The target is ECM15, a UPF0045 family protein from Eremothecium gossypii.

Target sequence: MSKLHTLVDICMVPLGTSSPSVSDYVTKIEKRIRESHLKSTMHSFGTTIEGPWDEVMSLIGQLHEYSHELGYVRIHTEMRLGTRTDKQQTAQDKVDVVEKKLSDY

The starting design, a 93-residue helical minibinder: SNILNPRTPAEREEALAELRDYREFLEHLVEEVEGGSPFLHHIKVLVRAVAVDALGIRDPAVEARIRSANREELVRIIRAVIRGIDRRIRELQ

Backbone model:
Amino acid sequence: MSKLHTLVDICMVPLGTSSPSVSDYVTKIEKRIRESHLKSTMHSFGTTIEGPWDEVMSLIGQLHEYSHELGYVRIHTEMRLGTRTDKQQTAQDKVDVVEKKLSDY
Amino acid sequence: SNILNPRTPAEREEALAELRDYREFLEHLVEEVEGGSPFLHHIKVLVRAVAVDALGIRDPAVEARIRSANREELVRIIRAVIRGIDRRIRELQ
């Protein structure tokens, strides 16, 4: 079980004639990502997902399983993934840093 | 990969089936691009993946051309890949 803080930029696409509409597929995947508990941001190049390593990788696996349940037989996924250990980020930790910087002015 | 290096008659038939599937898929992508799809980046990822899988094209210059393509250029690139697939099908028949 890894809690390593992870940020991934992911682009999932279906390969082959099992996918007559890329737009419909992308919309379904983005909806499923938004329904997850993980922080995510959609942009023109894909979606950024952030959280503990095991939870991020579990979500990615679930998205592939969901894709196959929908009838898409082959999924191609590209990812840029990074981890870091120099910030133990919580919502409160981020607020505290900003408040401290503001108080120094 | 059966597509790039089929070694038996059964592998050749499988390669032909996969190439024909990719050809039809690319025709659908052309229709989606010409129809105004907002997901050009996703389509570019698909086009590059098909070019690699079906034709073995891994040239960084080709990848850069796909990445920078506008809508009209992307259609031309997809059609060029279709022509490449058609040539490959003829070679295997």

The site on the target combines strand residues, including C11, V13, H76 and E78, with a loop running from L15 to S21 and a helix carrying V22, S23 and V26. Other target loops contribute F45 and R74. The binder meets this surface with its first two helices and the loop between them.

All structures and binding outcomes here are computed predictions, not measurements. Each variant is built on the running best and compared with it.

## Variant 1: S37→E

S37, in the binder's connecting loop, only grazes target S23. With glutamate here, predicted binding is slightly enhanced, and the variant becomes the running best. E37 lies against target S23 and hydrogen-bonds to its backbone and side chain. Binder E32 gives up those same bonds, which may explain the small gain.

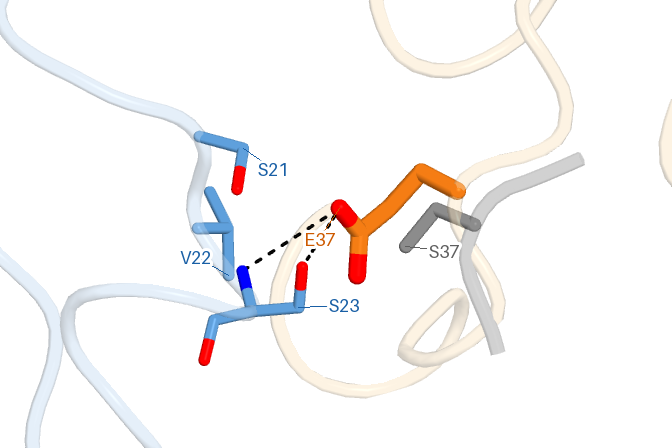
S37→E beside target S21, V22 and S23, with the old side chain gray, the new one orange and target residues blue. In every panel, a dashed line is a polar contact in that particular model; the text follows the consensus of the predictions, so the two can differ.

## Variant 2: E24→A and I85→V

E24 in helix 1 brushes target S18, while I85 in helix 4 has no steady target contact. Modelled engagement persists essentially unchanged, and neither mutation is kept. Neither new residue holds a contact, so both trims appear to cost little.

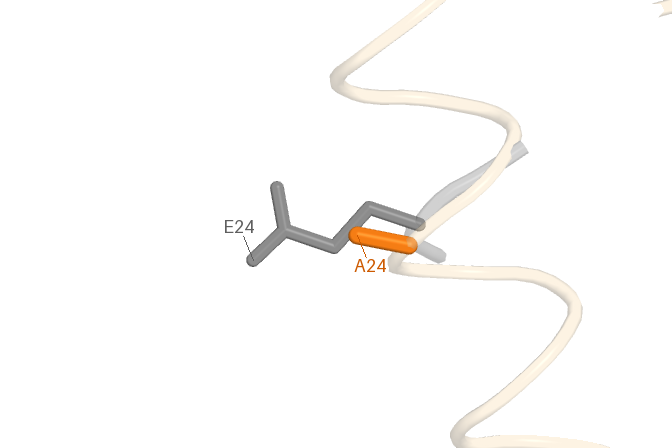
E24→A, with no target residue near enough to draw.

## Variant 3: L46→A and A69→S

L46 in helix 2 rests on target V13 and L15; loop residue A69 makes no lasting contact. The pair makes predicted binding stronger, and both are carried forward. A46 touches only target V13, while binder D21 picks up hydrogen bonds to target T17. Removing the branched leucine may let the helices settle better, though its effect is not separated from that of A69→S.

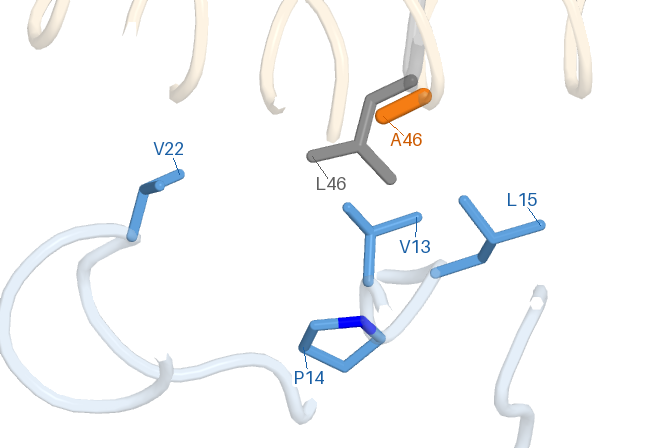
L46→A with target V13, P14, L15 and V22.

## Variant 4: F25→W and H41→P

F25 in helix 1 covers target L15 and G16, and H41 in helix 2 leans on target F45. The computed effect is a looser hold, so both mutations are dropped. W25 adds hydrogen bonds to the backbone of target G16 and S19, and P41 still meets target F45. Proline's tendency to disturb a helix may outweigh those gains, but the larger tryptophan could also contribute.

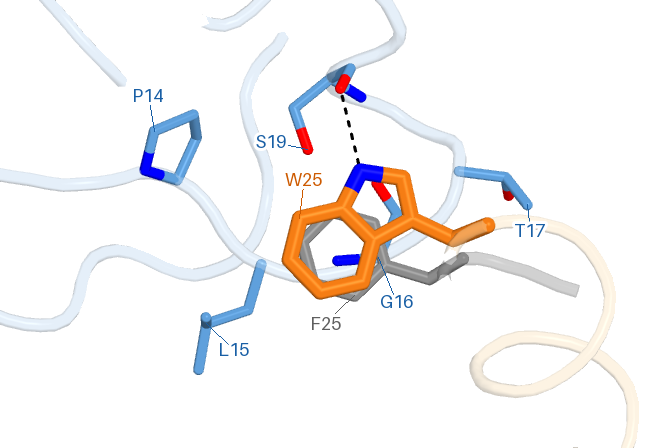
F25→W against target L15, G16, T17 and S19.

## Variant 5: H42→Y and V50→R

In helix 2, H42 nestles among target C11, V13, V22 and V26, while V50 just reaches target L15. This variant is expected to be far less able to bind and is discarded. Y42 keeps the same partners. R50 bonds to the backbone of target L15 but brings positive charge near target R74, and binder D21 loses target T17. Repulsion and crowding by tyrosine are both plausible causes.

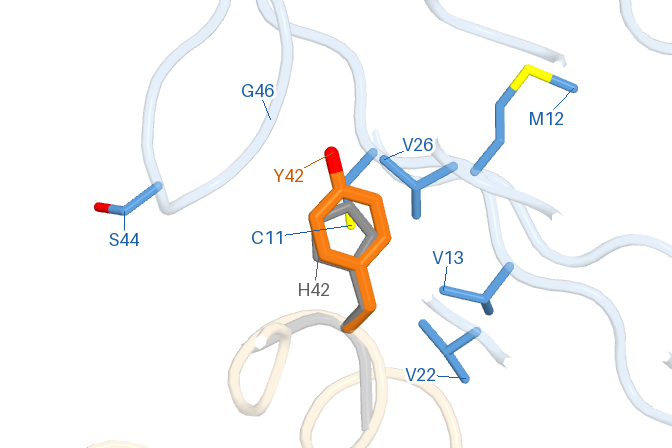
H42→Y among target C11, V13, V22 and V26.

## Variant 6: E37→V and H42→I

E37 touches target V22 and hydrogen-bonds to target S23; H42 occupies the neighbouring hydrophobic patch. In this mutant, predicted binding is greatly diminished, and the running best stands. V37 loses the hydrogen bonds, and I42 no longer reaches target C11. Isoleucine may substitute poorly for a flat ring, although the two losses cannot be disentangled.

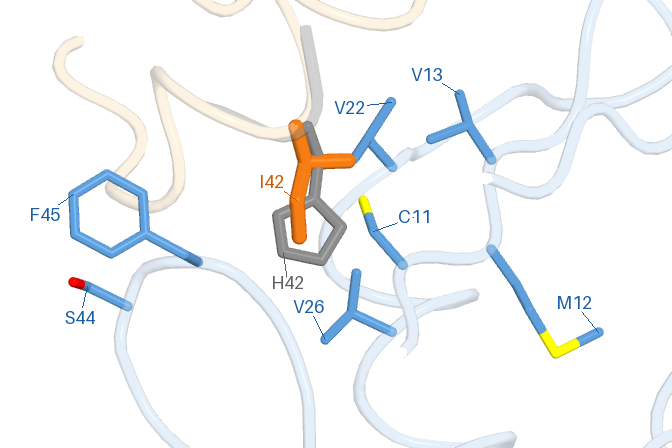
H42→I with target C11, V13, V22 and V26.

## Variant 7: E32→M and F39→L

E32 in helix 1 touches target S21 and hydrogen-bonds to the backbone of target V22. Loop residue F39 spans target V22, S23, V26 and M42. Modelled engagement wanes, and the pair is set aside. M32 stays in contact without the hydrogen bond, and L39 falls short of target M42. Either loss could matter.

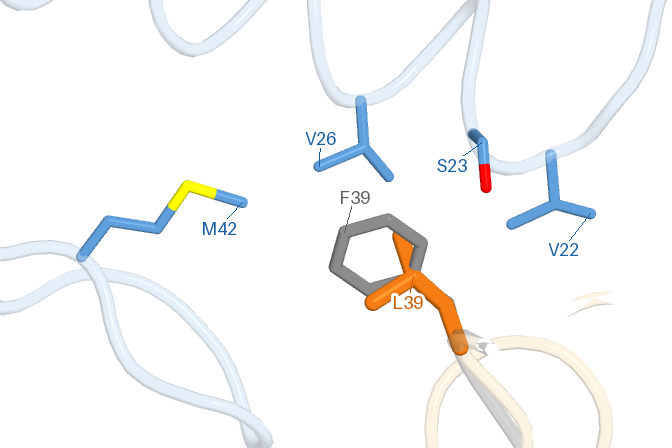
F39→L with target V22, S23, V26 and M42.

## Variant 8: Y22→E and E24→S

On helix 1, Y22 hydrogen-bonds to target R74, and E24 now rests against target T17. These mutations make predicted binding weaker and are not kept. E22 forms a salt bridge with target R74, while S24 scarcely reaches target T17. The new charge pair may not repay the loss of an aromatic ring and the shorter reach at 24.

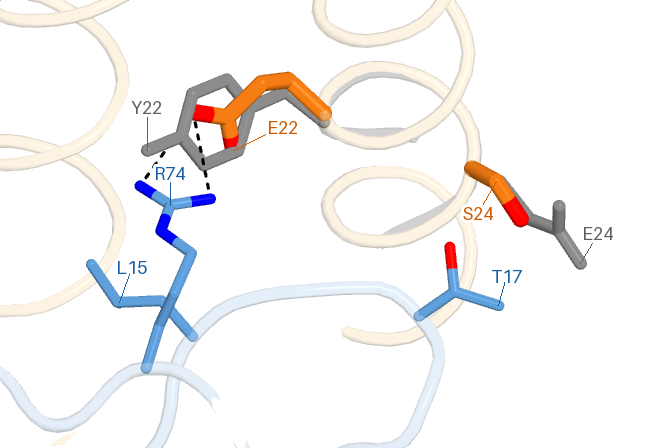
Y22→E and E24→S with target L15, T17 and R74.

## Variant 9: E24→T

Here E24, which lies against target T17, changes alone. The computed hold is neither tighter nor looser, so glutamate stays. Threonine preserves the contact, suggesting that this position does not need a negative charge.

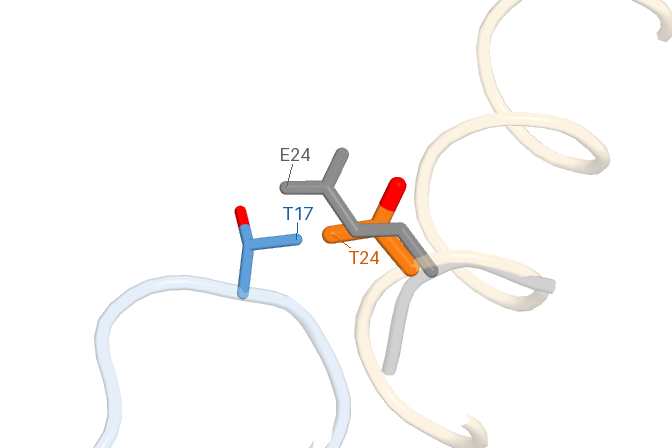
E24→T beside target T17.

## Variant 10: H41→F and A49→H

Along helix 2, H41 contacts target F45 and A49 contacts target H76. The variant is predicted to leave the binder much less able to bind, and is dropped. F41 additionally reaches target C11, while H49 touches target L15 and hydrogen-bonds to target H76. Yet binder D21 loses target T17, so the added bulk may shift how the binder sits.

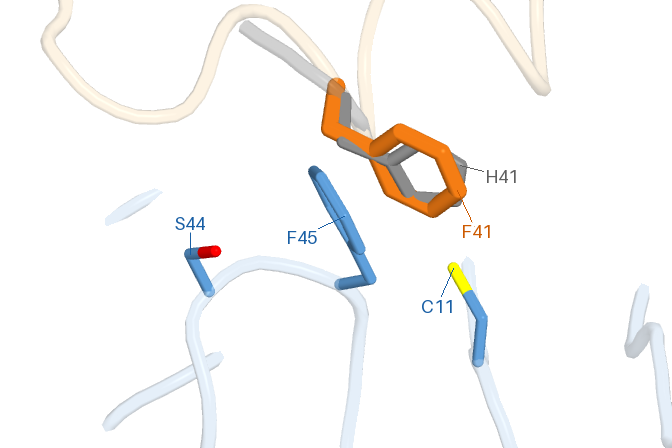
H41→F with target C11, S44 and F45.

## Variant 11: E32→S

E32 sits against target S21 and bonds to the backbone of target V22. In the serine mutant, modelled binding is slightly diminished, and E32 is retained. S32 makes no steady contact. It is probably too short to reach the backbone NH that a carboxylate suits well.

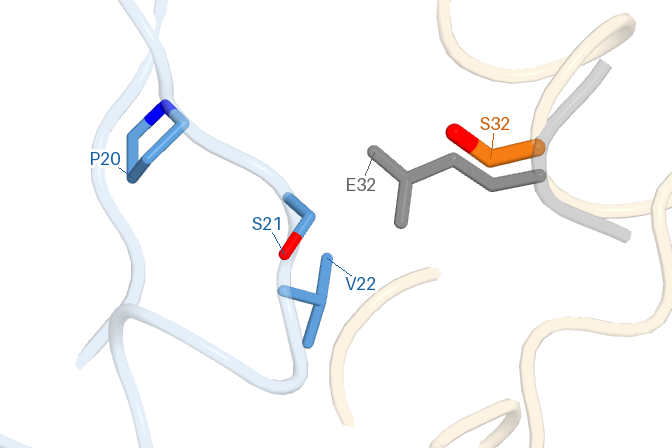
E32→S near target P20, S21 and V22.

## Variant 12: H42→L and A46→F

H42 and A46, a helical turn apart, share target V13, with H42 also covering target C11, V22 and V26. Predicted engagement wanes sharply, and neither mutation survives. The binder cannot be placed reliably, so there are no new contacts to interpret. A rigid phenyl ring may overfill the space, or losing histidine may be enough.

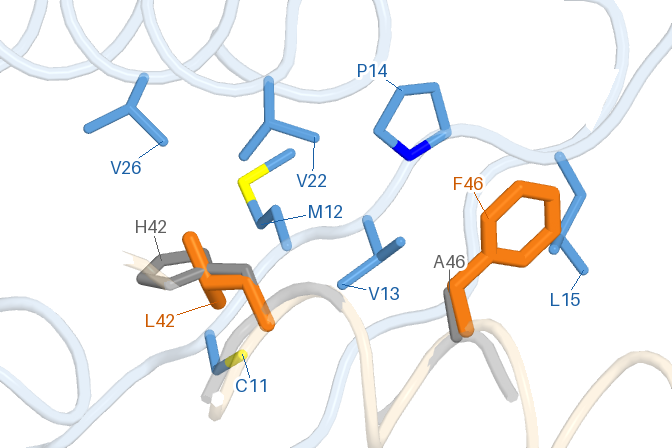
H42→L and A46→F with target C11, V13, L15, V22 and V26.

## Variant 13: F25→I and A46→V

F25 lies over target L15 and G16, and A46 meets target V13. Together the mutations make computed binding far weaker, and both are dropped. I25 keeps the same partners and V46 adds target L15, but binder D21 comes away from target T17. Both new side chains branch close to the backbone, which may suit neither the helices nor their fit against the target.

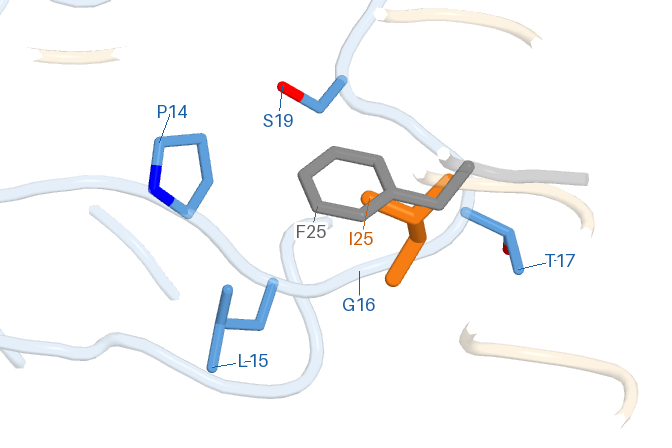
F25→I with target L15, G16 and T17.

## Variant 14: H28→S and E37→S

H28 in helix 1 has no stable target contact, whereas E37 engages target V22 and S23. The predicted hold is about the same, and the running best is unchanged. Neither serine makes a steady contact, but binder Y22 gains target L15 and G16. That may compensate, and the bonds from E37 appear dispensable.

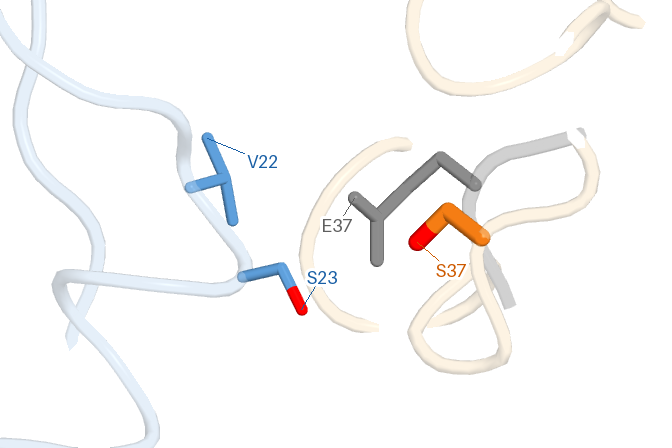
E37→S near target V22 and S23.

## Variant 15: A64→R

A64 sits in helix 3 without a lasting target contact. The variant is expected to be just as able to bind, and is not adopted. Arginine finds no steady partner on the target either, which probably explains the indifference.

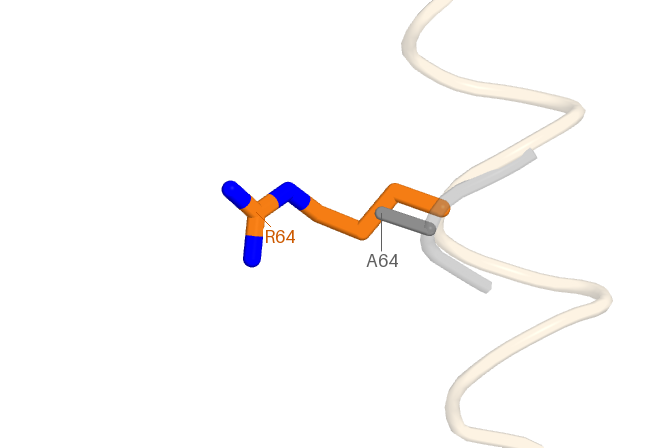
A64→R, with no target residue close enough to show.

## Variant 16: R48→E

R48 in helix 2 forms a salt bridge with target E78. In the charge-reversed mutant, predicted binding is preserved, and the running best keeps arginine. E48 faces a like charge, but binder R67 takes over the bridge to target E78, plausibly offsetting the penalty.

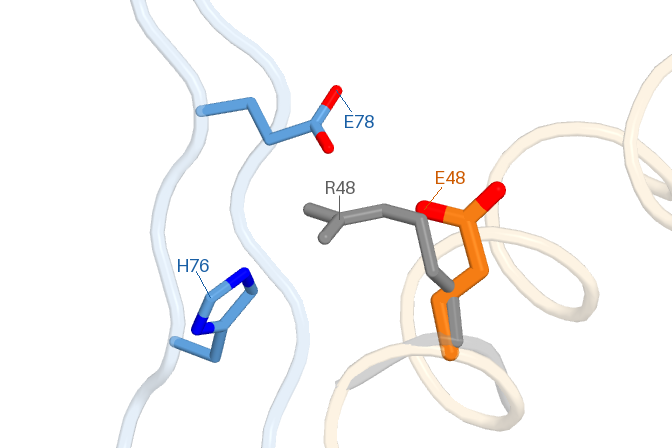
R48→E beside target H76 and E78.

## Variant 17: E32→T

Threonine replaces the glutamate that reaches target S21 and the backbone of target V22. Modelled engagement wanes, so E32 stays. Like serine, T32 holds no contact, again suggesting that reach matters. Its branching may add a cost, but the contacts do not explain why it fares worse than serine.

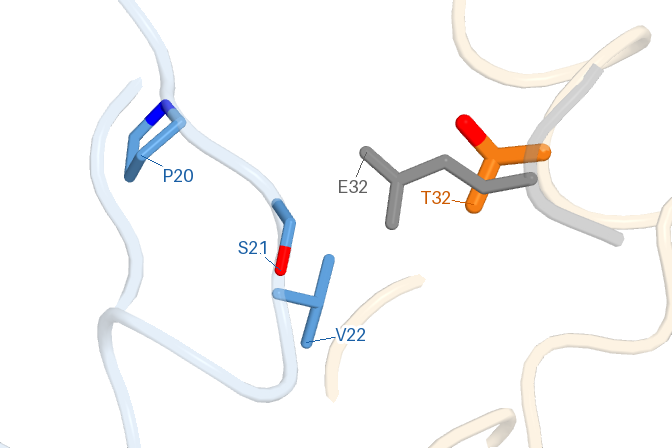
E32→T near target P20, S21 and V22.

## Variant 18: H41→N and A46→M

H41 rests on target F45, and A46 touches only target V13. The pair makes predicted binding slightly stronger and joins the running best. N41 keeps target F45 and adds a hydrogen bond to the backbone of target S44. M46 extends across target V13, P14, L15 and V22, while binder H42 relinquishes that valine. Flexible, unbranched methionine may fill the space without strain, although either mutation could supply the gain.

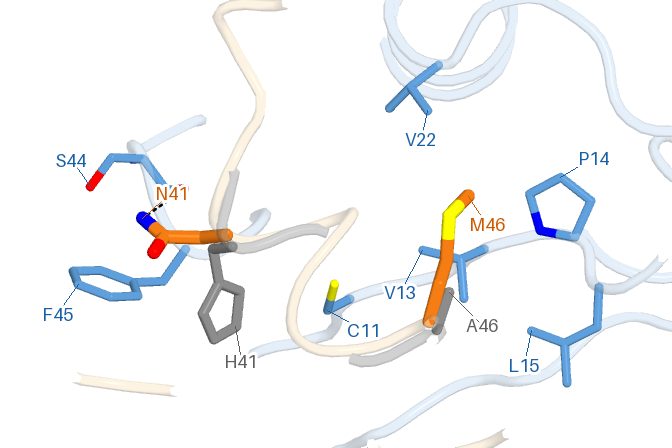
A46→M and H41→N with target V13, P14, L15, V22, S44 and F45.

## What the predictions favor

Variant 18 is the overall best. It carries S37→E, H41→N, L46→M and A69→S relative to the start, and is predicted to bind far better than that design.

Final sequence: SNILNPRTPAEREEALAELRDYREFLEHLVEEVEGGEPFLNHIKVMVRAVAVDALGIRDPAVEARIRSSNREELVRIIRAVIRGIDRRIRELQ

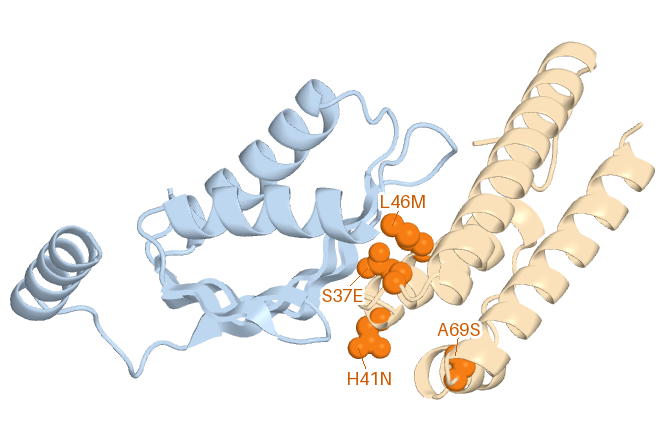
The final complex, with the target pale blue, the binder pale orange and side chains that differ from the start as orange spheres.

The predictions favor a binder whose second helix fits closely over target C11, V13, V22 and V26. That means histidine at binder position 42: every replacement fares far worse, though always alongside another mutation. Alanine or flexible methionine at 46 appears preferable to branched or aromatic residues. Asparagine suits 41, and the best design keeps small side chains at 49 and 50.

Around this core, the models favor aromatic residues at binder positions 22, 25 and 39, and glutamate at 32 to reach the backbone of target V22, a preference supported by single mutations. Binder D21 bonds to target T17 and binder D53 pairs with target R74, although neither is tested by mutation. Glutamate at 37 offers a small benefit at most, while 24, 48 and 64 tolerate change.

The paired mutations argue, less directly, against proline in helix 2, early-branching side chains at 25 and 46, extra bulk at 41 and 49, and positive charge near target R74. Added contacts alone do not improve predicted binding; the side chains that make them also seem to need to leave the surrounding fit intact.